The target is a helix-turn-helix type 11 domain-containing protein from Cytophagales, with the sequence: MSKAMGGLKYFERTKYLLELIEKERTGRPRELAHKLNVSERTIYRIIEELRIHSTNEITFSEEKKSYIFK

The starting design is a 94-residue minibinder: HKTLKEKIKEEKAELIKEIKPILTKILKKVEKEKGVSISDVNYMQFVLLKYFEMLSLEKTKKHKKKLVEARKNGKFVEILKELLEIIKKVEENQ

Predicted structure:
Amino acid sequence: MSKAMGGLKYFERTKYLLELIEKERTGRPRELAHKLNVSERTIYRIIEELRIHSTNEITFSEEKKSYIFK
Amino acid sequence: HKTLKEKIKEEKAELIKEIKPILTKILKKVEKEKGVSISDVNYMQFVLLKYFEMLSLEKTKKHKKKLVEARKNGKFVEILKELLEIIKKVEENQ
Repeated sequence: MSKAMGGLKYFERTKYLLELIEKERTGRPRELAHKLNVSERTIYRIIEELRIHSTNEITFSEEKKSYIFK
Repeated sequence: HKTLKEKIKEEKAELIKEIKPILTKILKKVEKEKGVSISDVNYMQFVLLKYFEMLSLEKTKKHKKKLVEARKNGKFVEILKELLEIIKKVEENQ
């Protein structure tokens, strides 16, 4: 875990992201990177990990400008 | 200078220490609350499966299937407890 993540530990960041996805308020990947204080590349990696371990499908909605659960 | 293998082992140990209290808190929340949100369910599953992955347990796909089926059948809490017992037994053998 990196101290450069703005004080959020790995699992705390994951929980926050899942809550944002549920509320449909993640924003686009660049915006989400700012919210989580990580690079945009890291956002794509985190989303991929969530897809691997999630029972719900995660997709990006252009209408909502957010990742959402399907 | 630590080797790559030693760094990976230390990172796994740190994550495991973080995971155990999270799993305990999740179980208490699920037992206390009548409803569990989609984010809560996926978070609980993520933490649990990540834990099994870090322990290099070969049956991570099997455990994922059990959680999906348990969720559909209203048995998620029961399966979560079962998997936590497996974790406890693995730790006792270390």

Binder helix 2 lies across a hydrophobic patch formed by target Y10, F11, L18 and L50. Around it are target E22, E49, H53 and F69, and a polar loop running from S54 to N56. All structures and outcomes described here are computed predictions, not measurements.

## Design 1: I38S, Y43I, K50L

In the starting binder, I38 contacts target E22 and F69, Y43 rests against target F11, K15 and L18, and K50 touches target F11 and forms a salt bridge with E49. With all three replaced, the modelled interaction gets much weaker. No reliable binding mode emerges, so no single mutation can be blamed.

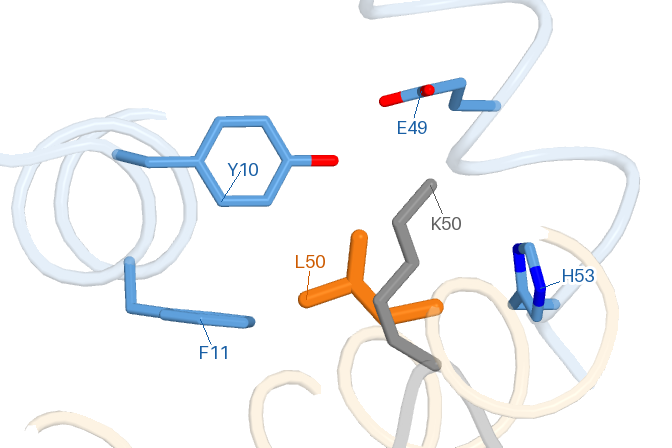
K50L overlaid on the earlier pose near target F11 and E49, with the old side chain gray, the new one orange and target residues blue. Dashes in these pictures mark polar contacts in a single prediction; the discussion ignores those that don't recur across predictions.

## Design 2: Q45S

Binder Q45, on helix 2, hydrogen-bonds to the backbone of target H53 and leans on T55. Serine here is expected to help, and this design becomes the parent sequence for subsequent mutations. S45 only grazes those residues, and binder N42 loses its bond to target S54. However, binder F46 gains a backbone-to-backbone hydrogen bond with target H53, and binder K64 bonds to the backbone of target R51 and S54. The shorter side chain may let the helix settle closer.

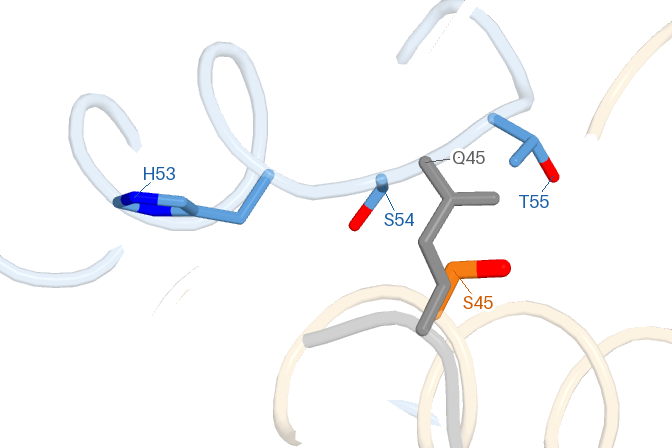
Q45S beside target H53, S54 and T55.

## Design 3: S39W, S45H, F46H

Three helix 2 residues change: S39, which hydrogen-bonds to target E22; the lightly engaged S45; and F46, which sits among target Y10, F11, T14 and L50. Computed binding goes down sharply, leaving the binder's placement uncertain. Polar histidine may suit the hydrophobic pocket poorly, and the rings replacing the serines may cause crowding.

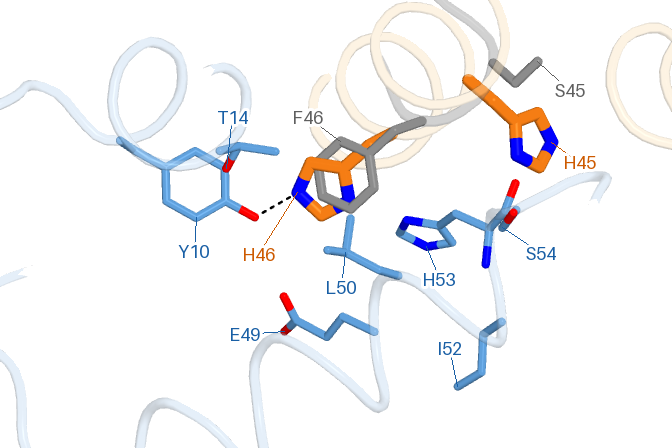
F46H and S45H with target Y10, L50 and H53.

## Design 4: I19L, Y43A, K50R

Binder I19, on helix 1, and Y43 both touch target F11, while binder K50 pairs with target E49. The mutations are predicted to destabilize the complex greatly, and no dependable contacts can be assigned. Since I19L and K50R are conservative, removal of the tyrosine ring is a plausible but unproven cause.

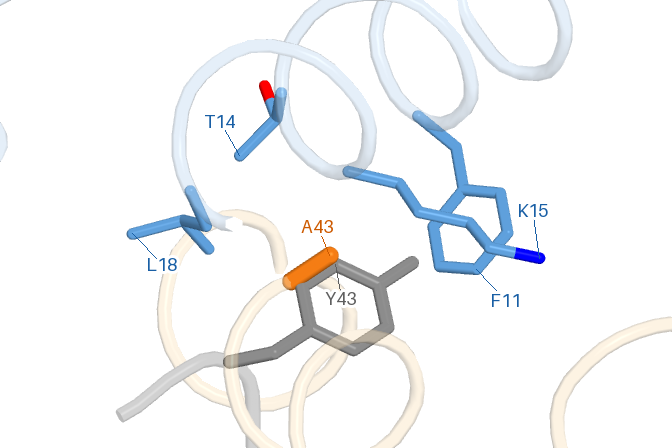
Y43A facing target F11, K15 and L18.

## Design 5: S39A, Y43R, F46T

This design removes the binder hydroxyl that bonds to target E22 and both aromatic rings beside target F11. The modelled interaction gets far weaker, with no settled arrangement of the chains. Charged arginine and small threonine probably cover the hydrophobic patch poorly.

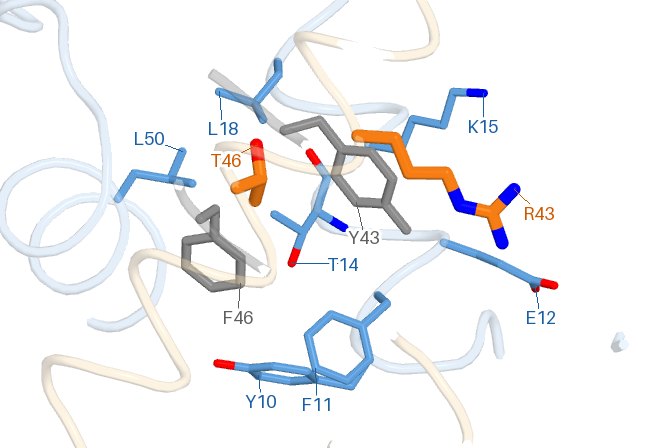
F46T and Y43R superimposed on the earlier pose, near target Y10, F11, K15 and L18.

## Design 6: L15Y, S39H, L67Q

In the parent sequence, L15 on helix 1 touches target Y10, S39 lies against target L18, E19 and E22, and L67 on helix 3 brushes target T55. Mutating them is expected to hurt considerably. The resulting geometry is unreliable, though histidine may be too bulky for the serine's space.

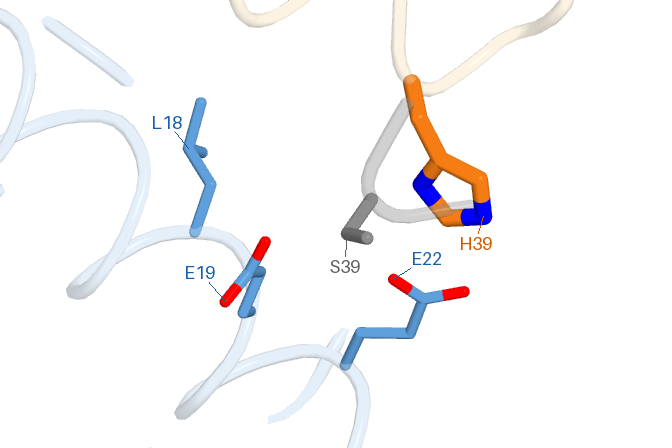
S39H next to target L18, E19 and E22.

## Design 7: L15Y, Y43W, K50L

Here the binder gets larger side chains at L15, beside target Y10, and Y43, beside target F11, and gives up the lysine paired with target E49. Computed binding drops steeply, and the binder has no well-defined position. Leucine cannot form the salt bridge, but the larger rings could also be responsible.

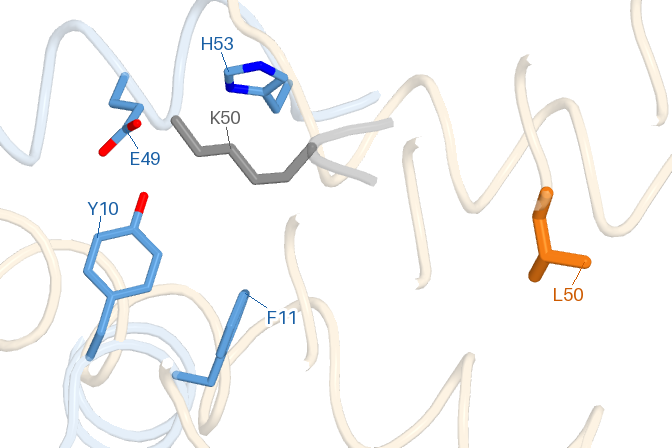
K50L placed on the earlier pose, with target Y10, F11, E49 and H53.

## Design 8: I38R, R71L, V77D

Binder I38 lies against target F69, R71 on helix 3 hydrogen-bonds to target N56, and V77 on helix 4 makes no persistent target contact. The three mutations are predicted to destabilize the complex severely. Without a trustworthy structure the cause is unclear; the new charges might disturb hydrophobic packing at the interface or within the binder.

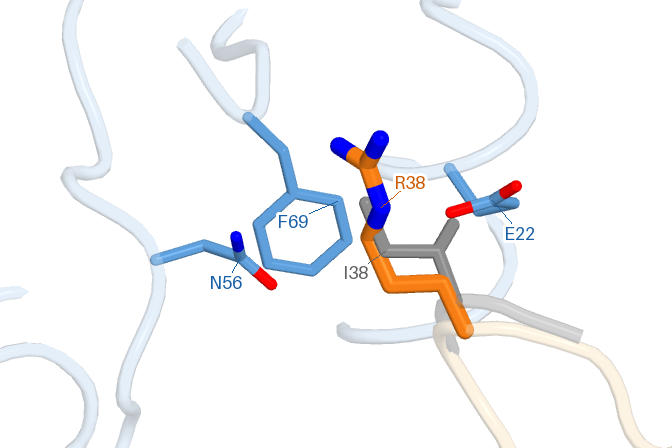
I38R near target E22, N56 and F69.

## Design 9: I38L, N42E, V77L

Binder I38, next to target F69, and the noncontacting V77 both become leucine, while N42, which hydrogen-bonds to target T55 and N56, becomes glutamate. Computed binding goes up, and all three mutations enter the parent sequence.

L38 keeps the old contacts and adds packing against target E22, to which binder S39 gains a backbone hydrogen bond. E42 bonds to target S54 as well as T55 and N56, although binder F46 loses its backbone bond to target H53. Glutamate's reach and carboxylate plausibly suit the loop's hydrogen-bond donors, but its contribution is not isolated.

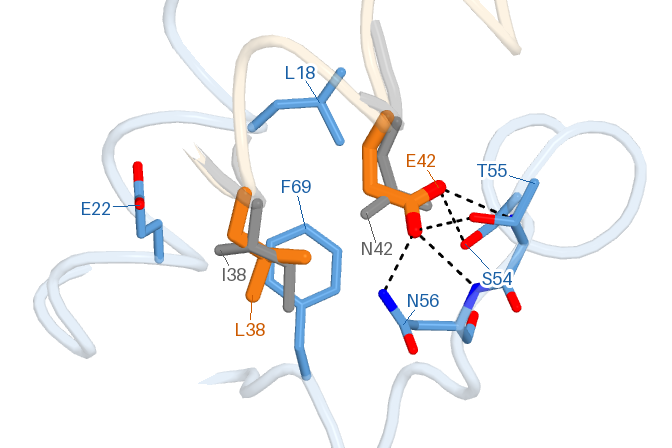
N42E and I38L with target E22, S54, T55, N56 and F69.

## Design 10: T60I, R71L, I79E

Of binder T60 and R71 on helix 3 and I79 on helix 4, only R71 steadily engages the target, at N56. With these mutations the modelled interaction gets stronger, making this the new parent sequence.

None of the new side chains holds a target contact, but the binder shifts. On helix 1, L15, I19 and I22 leave the patch at target Y10 and F11, while binder K20 meets target H53 and bonds to the backbone of I52 and S54. The benefit seems indirect, perhaps arising from repacking of the binder's helices.

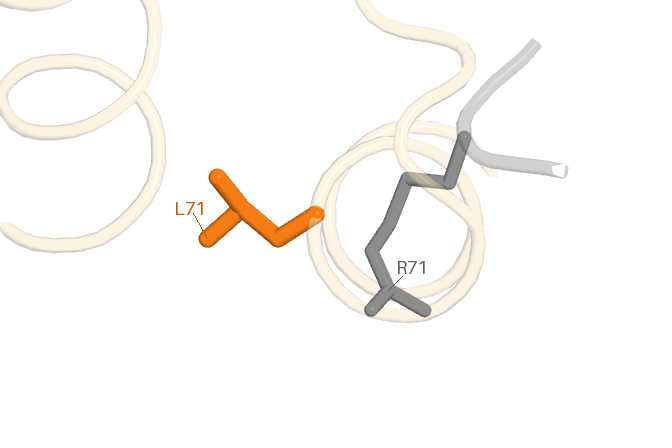
R71L with the old binder overlaid on the new pose, and no target residue near enough to draw.

## Design 11: K7R, Y43H, S45Q

Binder K7, on helix 1, has no stable target partner, Y43 covers target F11, K15 and L18, and S45 now bonds to the backbone of target H53. This combination is expected to hurt substantially. Binder H43 no longer reaches target L18, and binder E42 loses a bond to target N56, although Q45 adds contact with target T55. Reduced hydrophobic coverage and renewed bulk at position 45 may both contribute.

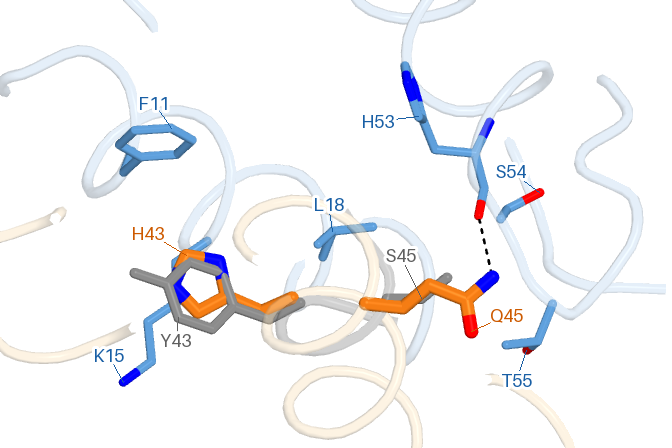
Y43H and S45Q with target F11, L18, H53 and T55.

## Design 12: L38F, V41I, E53Q

Along binder helix 2, L38 contacts target E22 and F69, V41 skims target T55, and E53 hydrogen-bonds to target H53. After mutation, computed binding falls far below that of the parent sequence. The binder docks differently, with F38 against target F11 and K15, and I41 and Q53 disengaged. Phenylalanine may fit poorly beside target F69, though the other mutations could also drive the move.

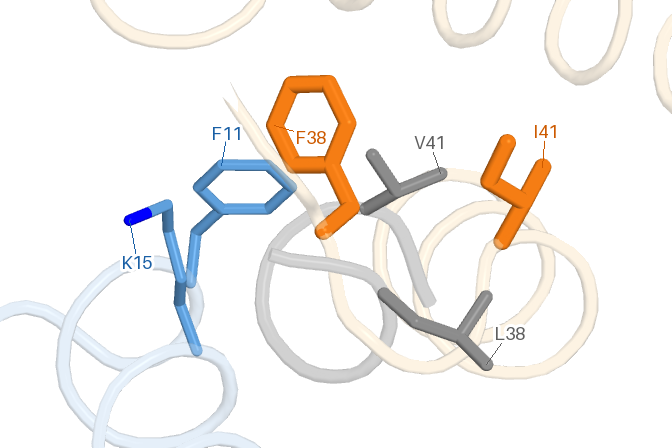
L38F and V41I near target F11 and K15, with the old binder superimposed on the new pose.

## Design 13: T24H, K28L, N93W

On binder helix 1, T24 touches target T55 and K28 hydrogen-bonds to target N56; on helix 4, N93 grazes target M1. A much weaker modelled interaction follows their replacement. H24 keeps its contact, but L28 and W93 have no steady partner. Target S54 gains a bond to binder E42 and loses one to binder K20. The loss of helix 1's polar links to the loop is a possible explanation.

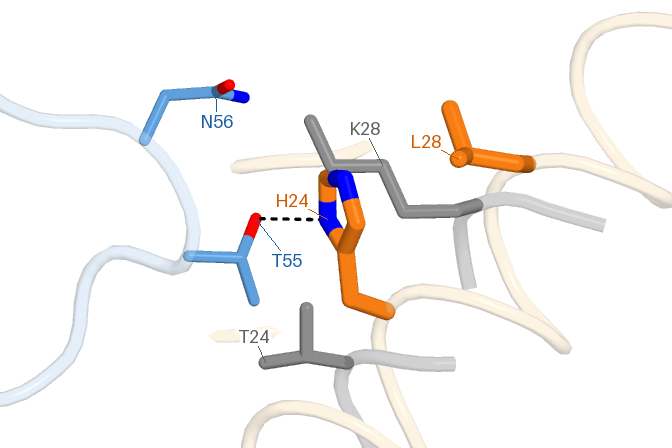
T24H and K28L beside target T55 and N56.

## Design 14: L38V

Binder L38, which rests against target E22 and F69, is shortened to valine. Computed binding is essentially unchanged, and the parent sequence keeps leucine. V38 retains the F69 contact and the backbone bond to E22, but not the packing against E22, while binder E42 gains contact with target N56. The position apparently tolerates a smaller aliphatic side chain.

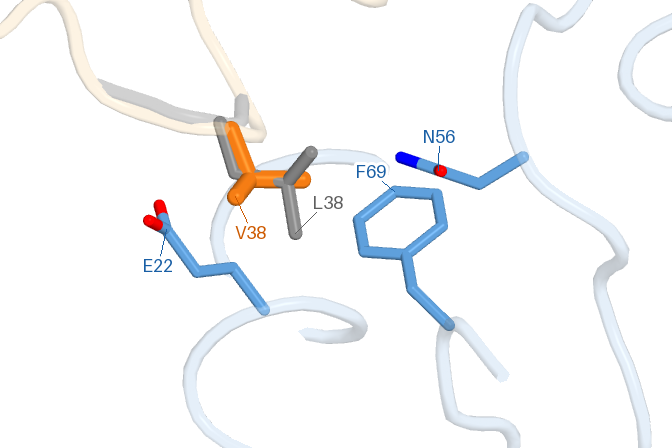
L38V with target E22, N56 and F69.

## Design 15: K20E, S39R, E42R

Charges are reversed at binder K20 and E42, which both hydrogen-bond to the target loop, and arginine replaces S39 beside target E22. The design is predicted to destabilize the complex markedly, and no convincing docking remains. Glutamate cannot donate lysine's bonds to backbone carbonyls, nor can arginine stand in for a carboxylate acceptor, so mismatch with the loop is a likely factor.

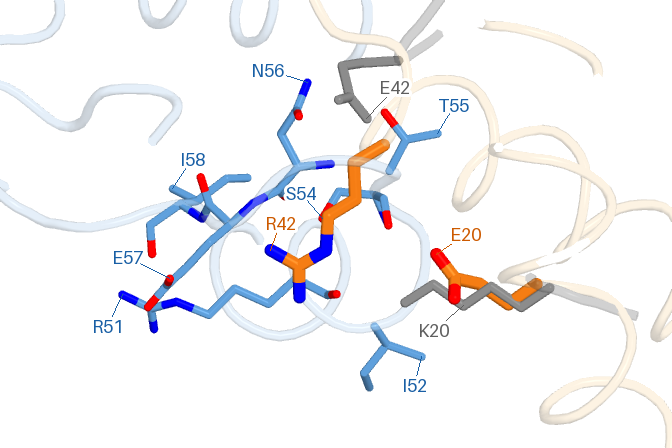
E42R and K20E overlaid on the earlier pose, near target I52, S54, T55 and N56.

## Design 16: L38A, E42S, E79F

Binder L38, beside target E22 and F69, and E42, bonded to target T55 and N56, are trimmed, while the noncontacting E79 becomes phenylalanine. Computed binding goes down by a wide margin. A38 retains only target F69, and S42 bonds to target S54 and N56 but not to the loop backbone. The binder shifts, returning I19 and I22 to target F11 and breaking K20's contacts. The shorter side chains may anchor helix 2 less well.

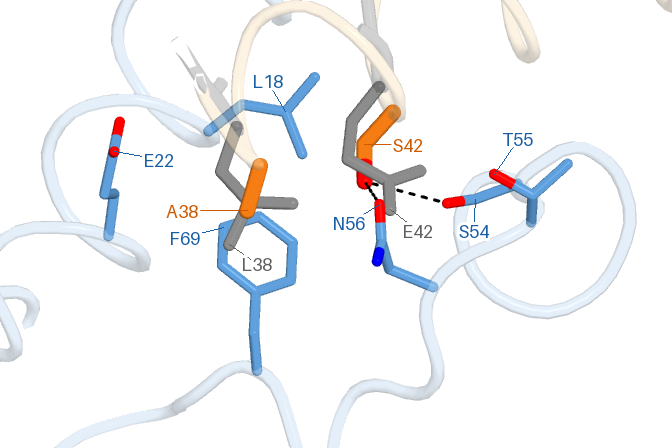
E42S and L38A with target E22, S54, T55, N56 and F69.

## What the predictions favor

Design 10 is the best overall, with far stronger predicted binding than the start and a confidently modelled interface. It carries I38L, N42E, Q45S, T60I, R71L, V77L and I79E: HKTLKEKIKEEKAELIKEIKPILTKILKKVEKEKGVSLSDVEYMSFVLLKYFEMLSLEKIKKHKKKLVEALKNGKFLEELKELLEIIKKVEENQ

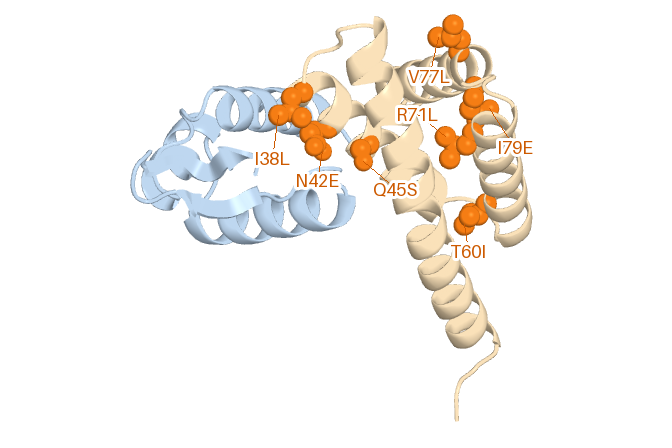
The final complex, with the target pale blue, the binder pale orange and side chains that differ from the start as orange spheres.

The predictions favor an interface carried by binder helix 2, with aromatic Y43 and F46 covering the patch around target F11, and leucine or valine at position 38 against target F69. They favor serine at binder positions 39 and 45, and a carboxylate at 42 reaching the target's S54–N56 loop. Binder K50 and E53 supply polar partners for target E49 and H53, respectively, while binder K20 and K28 donate hydrogen bonds in and beside the loop.

Designs fare poorly in the predictions when they replace either aromatic residue, add bulk at 39 or 45, substitute K50, or remove the groups that bond to the loop. Only positions 38 and 45 are tested alone, so the other preferences remain inferences from combined mutations and modelled contacts.